The target is the regulatory protein RecX.

Target sequence: MAEPNDSQDSVDKATAFAVRLLSRREYARQELAQRLSRKGYGSETREAVLARLEELGYLDESRFVEHFVRSRIDRGSGPLKIRAELMQRGVDGALIDRGLAEADCDFSRLAASVRQRRFGEERPAALEEKARQARFLAQRGFAADHVRTALDVDPAELGLE

Starting minibinder sequence: MTREERFEALLTSLKIQMNVIHEFLKEENESGKITPEEEERLFQEHLEEQREVIERFLASDDE

Here is the predicted structure of the unmutated complex.
């Protein structure tokens, strides 16, 4: 409701604060809005600042998504987990889908690589072990076809050599 | 994140995982690699694991 203290809402001060944050890393629009809110800026001030920074290119959700997706792929995350995390940050679904597509990642190959690092080169033969590994890959955020490929297809056919 | 936000994130993650396992097991059955009885058993085991994860979160006072 009311601002937390007697500091005036100031578009100029809020802009300077936000630019300082953006100079260190990219932000989703909602993340930056939350940082401004915690600093005590009212909703009208926050929206004015966000719009200005978007117009100037300081705030760019496409750039944020690109970096986020790349970082998570490098950590071995599947696309369903990446999507969920970006949605939680308030990123629009169409933008997420575009960012995942532009990453040009073979998630079946990534899933196979992640499986191999965790369980070793040999693919599971027994049903119980196959199910256990499938649950692990699901936890990493891979889709069912990525999981099936990782468990059933020879790594050489996926280009893992 | 608040505890409530962490719980909602956990539930979202578990729902996604449940859907993946359901689709995986369905395809294994349709391809003839497992029986319908094996499909149902493995799915129920997955749900039991999820229940345990939820119970551990709810039992924790600090996170």
């Amino acid at each position: 409701m009311a601002e937390p203290n007697d500091s005036q809402d100031s578009v100029d001060k809020a802009t300077a604060f936000a630019v300082r944050l953006l100079s260190r890393r990219e932000y989703a629009r909602q993340e930056l809005a939350q940082r401004l809110s915690r600093k005590g800026y009212g909703s009208e001030t926050r929206e004015a600042v966000l719009a200005r920074l978007e117009e100037l290119g300081y705030l760019d959700e496409s750039r944020f998504v690109e970096h986020f997706v790349r970082s998570r792929i490098d950590r071995g995350s599947g696309p369903l987990k990446i999507r969920a995390e970006l949605m939680q940050r308030g990123v629009d679904g169409a933008l997420i889908d575009r960012g995942l597509a532009e990453a040009d990642c073979d998630f079946s190959r990534l899933a196979a690589s992640v499986r191999q690092r965790r369980f070793g080169e040999e693919r599971p033969a027994a049903l119980e072990e196959k199910a256990r590994q499938a649950r692990f890959l699901a936890q990493r955020g891979f889709a069912a076809d990525h999981v099936r490929t990782a468990l059933d297809v020879d790594p050489a056919e996926l280009g893992l050599e | 994140m608040t505890r409530e936000e962490r719980f909602e994130a956990l539930l979202t993650s578990l729902k996604i995982q449940m859907n993946v396992i359901h689709e995986f097991l369905k395809e294994e059955n349709e391809s003839g690699k497992i029986t319908p009885e094996e499909e149902e058993r493995l799915f129920q085991e997955h749900l039991e694991e999820q229940r345990e994860v939820i119970e551990r979160f709810l039992a924790s006072d600090d996170e």

All structures and binding changes described here come from a computational model that assesses predicted interfaces, and none is measured.

The binder mutant Val20Lys + Arg41His is predicted to bind far more weakly than the starting design, which remains the parent sequence. Val20 normally rests against RecX Ala138, Ala143 and Ala144, while Arg41 forms a salt bridge with RecX Glu128. The mutant cannot be placed reliably, perhaps because a long, charged lysine suits an alanine patch poorly, although losing the arginine may also matter.

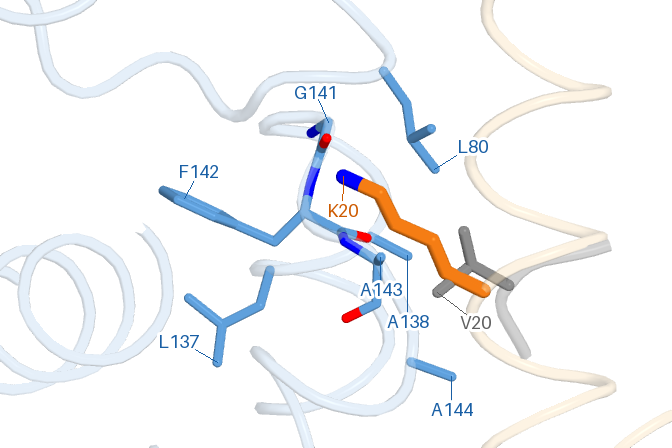
Val20Lys overlaid on the parent pose near RecX Ala138, Ala143 and Ala144, with the old side chain gray, the new one orange and target residues blue. In every panel, a dashed line is a polar contact in that particular model; some don't hold up in repeat predictions, and the text doesn't count them.

Lys33Arg + Val53Thr ranks lower than the parent sequence. In the binder's loop, Lys33 pairs with RecX Asp152 despite lying near the target's Lys130. Arginine loses that salt bridge and sits near both Lys130 and Arg148 of RecX, which suggests uncompensated repulsion. Binder position 53 makes no lasting contact in either form.

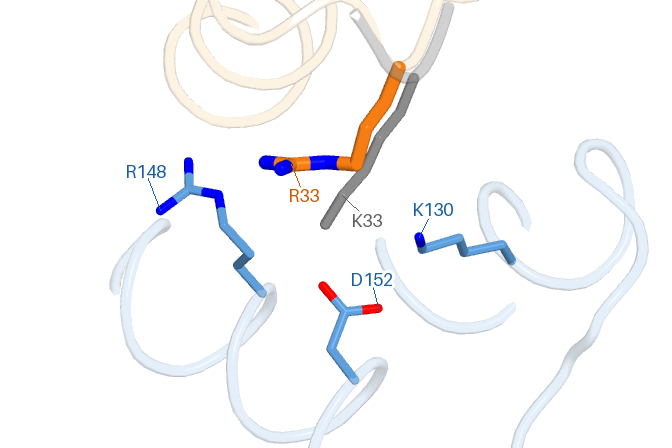
Lys33Arg beside RecX Lys130, Arg148 and Asp152.

With Ile16Leu + Val20Leu, predicted binding is far worse. The parent's Ile16 lies against RecX Leu80 and its Val20 against the alanine patch, but the mutant has no dependable pose. Both mutations preserve nonpolar character, so size or branching is the likely difficulty.

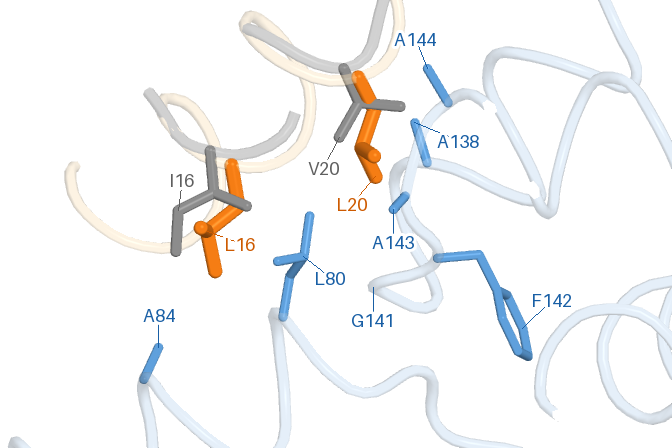
Ile16Leu and Val20Leu overlaid on the parent pose near RecX Leu80, Ala138 and Ala143.

Ala9Tyr + Val20Met also ranks far lower. The parent's Ala9 only grazes RecX Gln88, whereas Val20 is closely packed. Once more a larger residue at position 20 accompanies an uncertain placement, hinting at limited room there, though the bulky tyrosine could contribute.

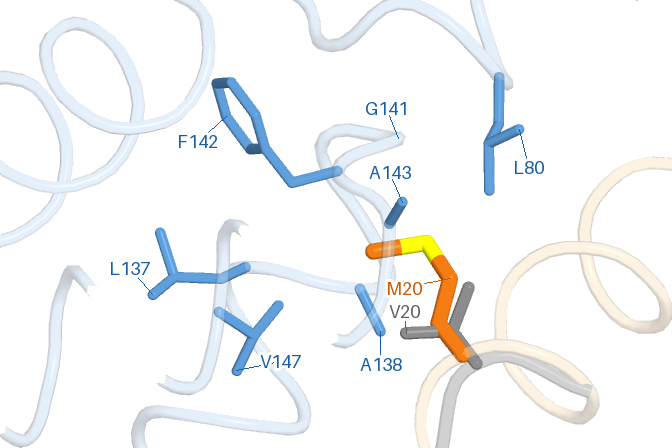
Val20Met overlaid on the parent pose near RecX Ala138, Ala143 and Val147.

Thr12Ile + Phe24Trp + Glu27His is predicted to bind more tightly and becomes the parent sequence. Trp24 keeps phenylalanine's contacts with RecX Ala134, Val147, Arg148 and Leu151, and extends to Lys130 and Ala131. His27 settles against the target's Arg148, which glutamate only brushed, and Ile12 gains a glancing contact with RecX Ala84. The larger indole ring plausibly covers this surface more fully, but the three mutations share the result.

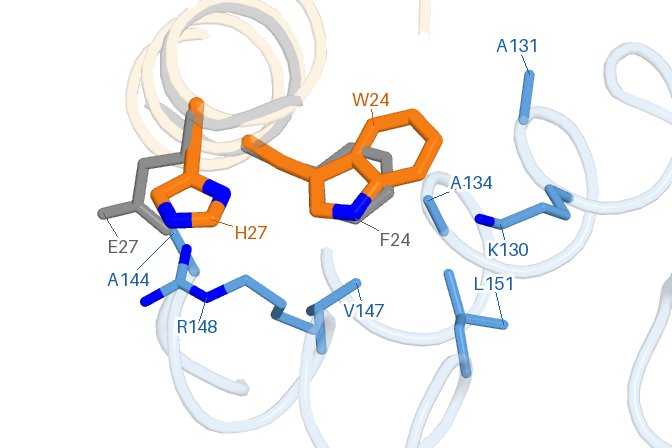
Phe24Trp and Glu27His among RecX Lys130, Ala131, Ala134, Val147, Arg148 and Leu151.

Ala9Leu + Ile21Phe + Glu49Pro leaves predicted binding about unchanged and is not kept. Leu9 packs against RecX Gln88, Phe21 trades the target's Ala138 for Ala131, and binder Gln17 gains a hydrogen bond to the backbone of RecX Arg135. Pro49, however, gives up glutamate's packing and salt bridge with that arginine, so gains and losses may cancel.

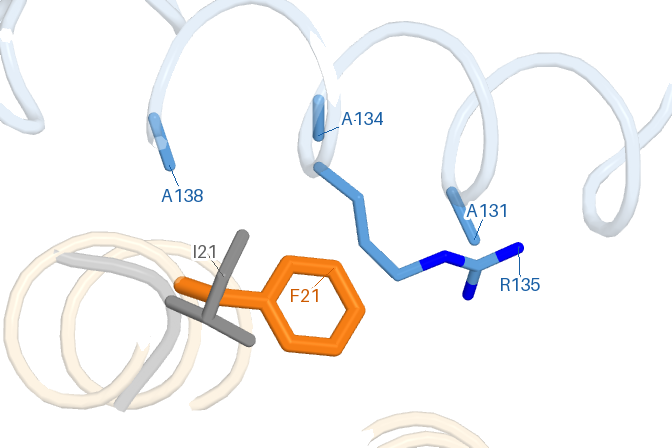
Ile21Phe beside RecX Ala131, Ala134, Arg135 and Ala138.

Gln17Met + Glu28Gln + Glu38Gln is predicted to bind far worse. In the parent, Gln17 meets RecX Ala138 and Gln139, Glu28 pairs with RecX Lys130, and Glu38 leans on RecX Leu127. No trustworthy pose emerges for the mutant. Losing the charge at 28 or the polar amide at 17 could each be costly.

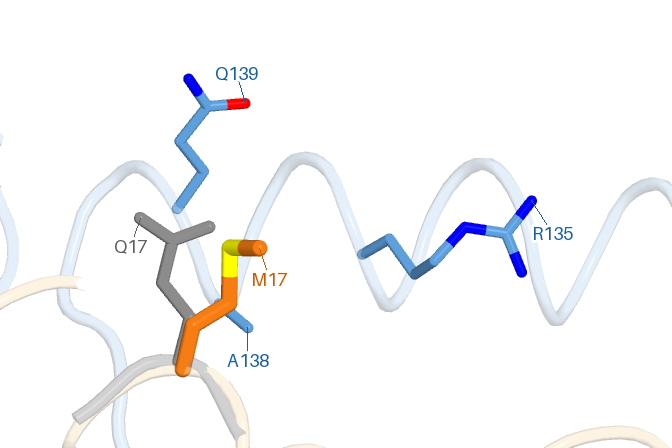
Gln17Met beside RecX Arg135, Ala138 and Gln139.

Pro36Lys + Val53Thr ranks higher, and both mutations enter the parent sequence. Neither position in the binder's second helix touches RecX steadily, before or after, so contacts do not explain the gain. Replacing proline may alter the helix itself.

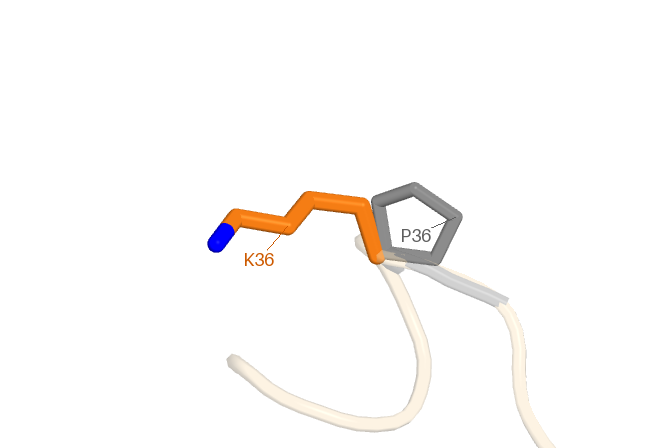
Pro36Lys, with no target residue close enough to draw.

For Glu28Asn + Arg41Phe, the prediction is much weaker binding. The salt bridges to RecX Lys130 and Glu128 both disappear, and neither replacement finds a steady partner. Binder Lys33 is no longer close to the target's like-charged Lys130, but any relief seems too small to offset the lost pairs.

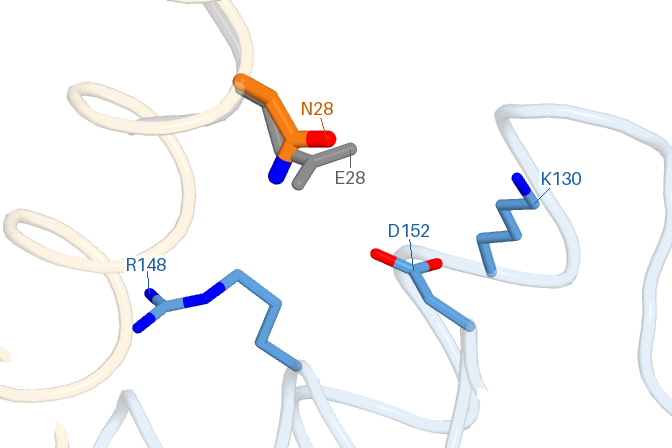
Glu28Asn near RecX Lys130, Arg148 and Asp152.

Ala9Asn + Glu38Leu ranks far below the parent sequence. Asn9 gains a hydrogen bond to RecX Gln88 and Leu38 still lies against RecX Leu127, while binder Leu42 loses its contact with the target's Ala131. Altered packing of the second helix may contribute, but these changes hardly account for so large a drop.

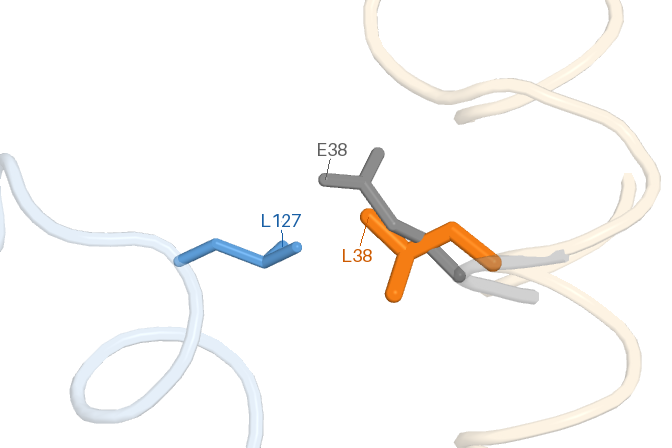
Glu38Leu beside RecX Leu127.

Ile12Thr + Trp24Phe + Lys33Glu is predicted to bind far more weakly. The smaller ring no longer reaches RecX Lys130 and Ala131, Glu33 forfeits the bridge to RecX Asp152, and Thr12 loses a faint contact, in this parent with RecX Gln88. Reduced packing and a lost charge pair probably add together.

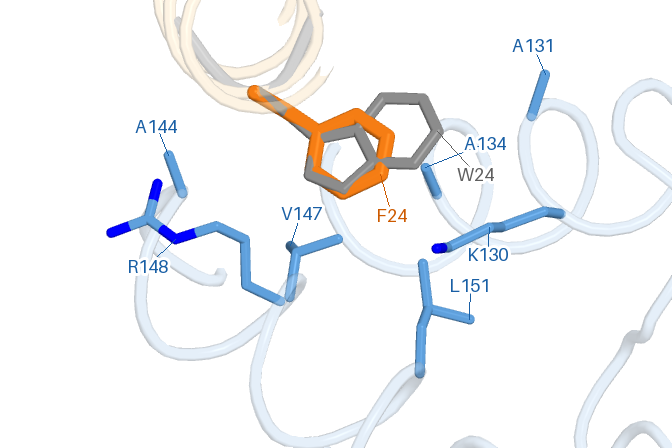
Trp24Phe among RecX Lys130, Ala131, Ala134, Val147 and Leu151.

Ala9Ile + Ile21Glu + Glu28Ile ranks much lower. The parent's Ile21 nestles against RecX Ala134, Arg135 and Ala138, where a carboxylate would probably be costly to shield from water. Ile28 also cannot form a salt bridge with RecX Lys130. The mutant's placement is too uncertain to distinguish these explanations.

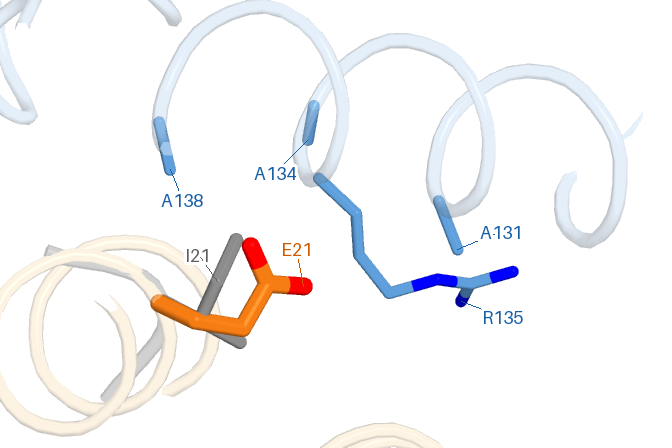
Ile21Glu overlaid on the parent pose near RecX Ala134, Arg135 and Ala138.

With Val20Ala + Lys33Val, the design is predicted to bind far worse. Ala20 only skims RecX Ala138, Phe142 and Ala144, and Val33 cannot keep the bridge to RecX Asp152. Position 20 may therefore be sensitive to too little bulk as well as too much.

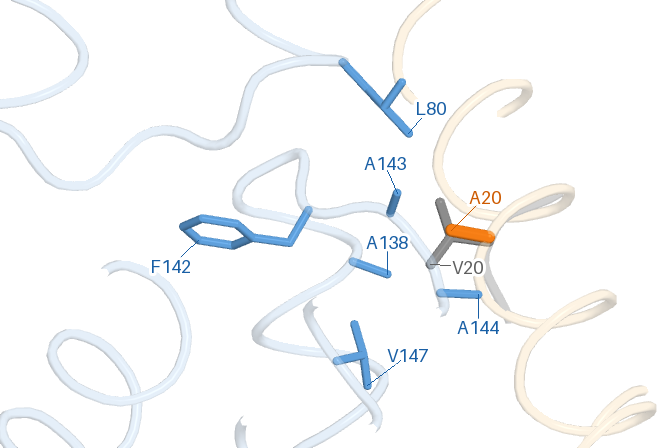
Val20Ala near RecX Ala138, Phe142, Ala143 and Ala144.

Glu23Asp + Ile34Val + Glu38Gln ranks about level with the parent sequence, which is retained. Asp23 brushes RecX Ala144 as glutamate did, and Val34 and Gln38 both stay against RecX Leu127. This contact appears to tolerate modest changes and to need no negative charge at 38.

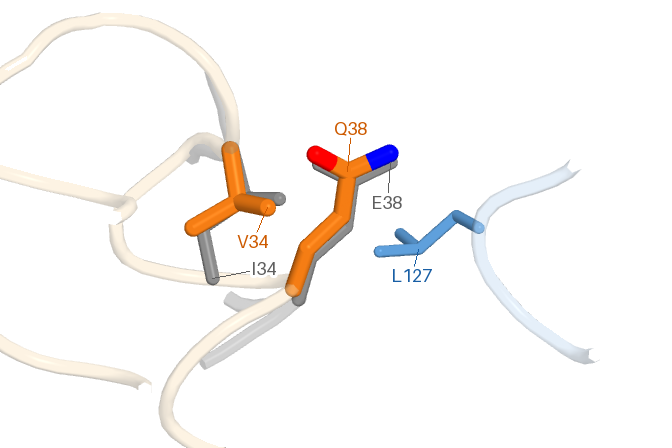
Ile34Val and Glu38Gln beside RecX Leu127.

Val20Thr + Trp24Phe + His27Glu is predicted to bind much more weakly. Thr20 loses RecX Ala144, and Phe24 loses RecX Lys130 and Ala131, while Glu27 remains against the target's Arg148. Threonine has nearly valine's shape, but its hydroxyl may be ill suited to the nonpolar patch.

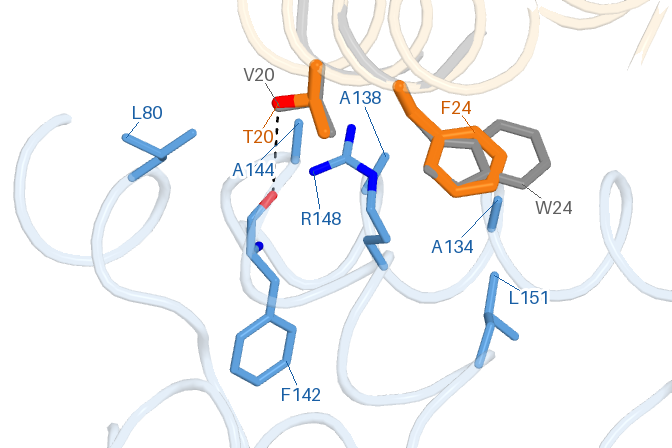
Trp24Phe and Val20Thr near RecX Ala134, Ala138, Ala144 and Leu151.

His27Glu + Lys33Glu ranks lower. Glu27 exchanges histidine's packing against RecX Arg148 for a salt bridge, while Glu33 loses the pairing with RecX Asp152. The new charge pair apparently does not repay what is given up.

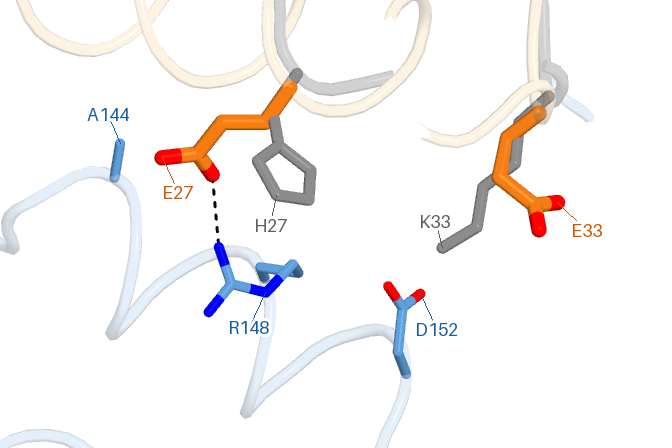
His27Glu and Lys33Glu near RecX Ala144, Arg148 and Asp152.

Val20Thr + Trp24Phe is predicted to bind worse. Here Thr20 keeps valine's contacts and adds a hydrogen bond to the backbone of RecX Phe142, but Phe24 falls short of RecX Ala131. The decline is smaller than when His27Glu accompanies the same pair, which favors histidine at 27 in this background.

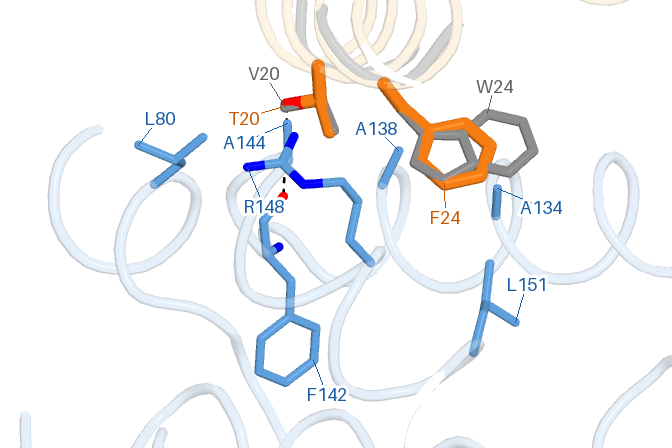
Trp24Phe and Val20Thr near RecX Ala134, Ala138, Phe142 and Arg148.

Glu4Ala + Trp24Phe + Gln44Ala ranks below the parent sequence. Binder positions 4 and 44 have no persistent target contact, and the ring at 24 again loses RecX Ala131. Removing tryptophan is the likeliest cause, although the alanines could act indirectly.

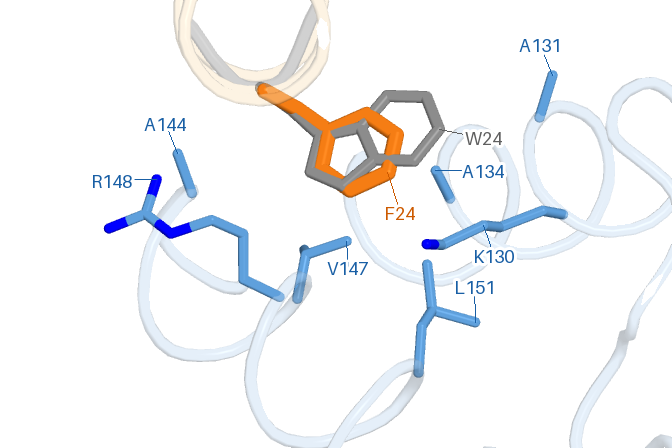
Trp24Phe beside RecX Lys130, Ala131, Ala134 and Arg148.

Glu8Lys + Met18Lys is predicted to bind better and is carried forward. Both positions lie in the binder's first helix and neither engages RecX steadily in either form, leaving the gain unexplained by contacts. A shift in surface charge or helix behavior is possible.

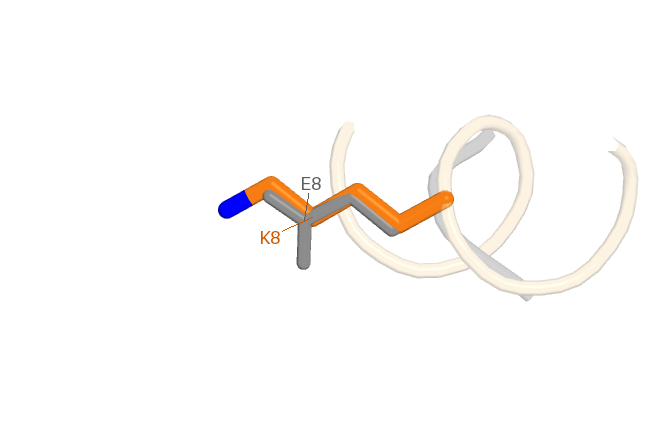
Glu8Lys, with no target residue near enough to show.

This mutant is the best design overall and is predicted to bind far better than the start, with a confidently modelled interface. It carries Glu8Lys + Thr12Ile + Met18Lys + Phe24Trp + Glu27His + Pro36Lys + Val53Thr.

Final sequence: MTREERFKALLISLKIQKNVIHEWLKHENESGKITKEEEERLFQEHLEEQRETIERFLASDDE

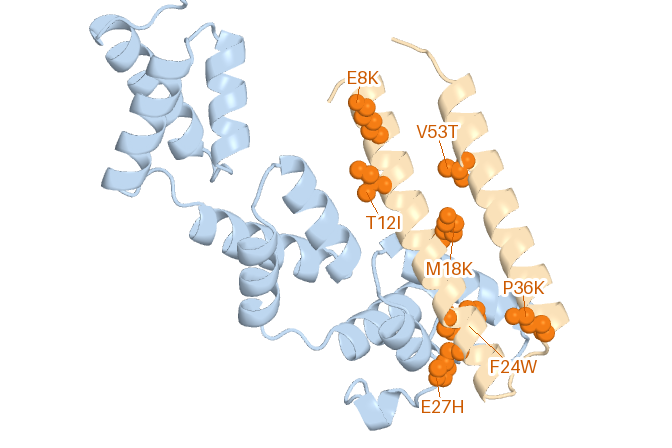
The final complex, with RecX pale blue, the binder pale orange and side chains that differ from the start as orange spheres.

The predictions favor a binder whose first helix fits closely over the alanine-rich surface of RecX, using Ile16, Gln17, Val20, Ile21 and Trp24. Position 20 appears to want a compact, branched, nonpolar side chain: every mutant replacing valine ranks lower, though each carries other mutations too. Position 21 seems best kept hydrophobic, and position 24 favors the broad ring of tryptophan, with His27 alongside against RecX Arg148.

Around this core, the favored designs keep salt bridges from binder Glu28, Lys33 and Arg41 to RecX Lys130, Asp152 and Glu128, respectively. Binder positions 34, 38 and 42 cover RecX Leu127, with conservative changes tolerated at the first two. Binder His46 and Glu49 meet RecX Arg135, although the glutamate can be lost alongside other changes. Lysines at 8, 18 and 36 accompany predicted gains without steady target contact. The predictions argue against resizing position 20, placing charge at 20 or 21, shrinking the ring at 24, and giving up the charge pairs at 28, 33 and 41.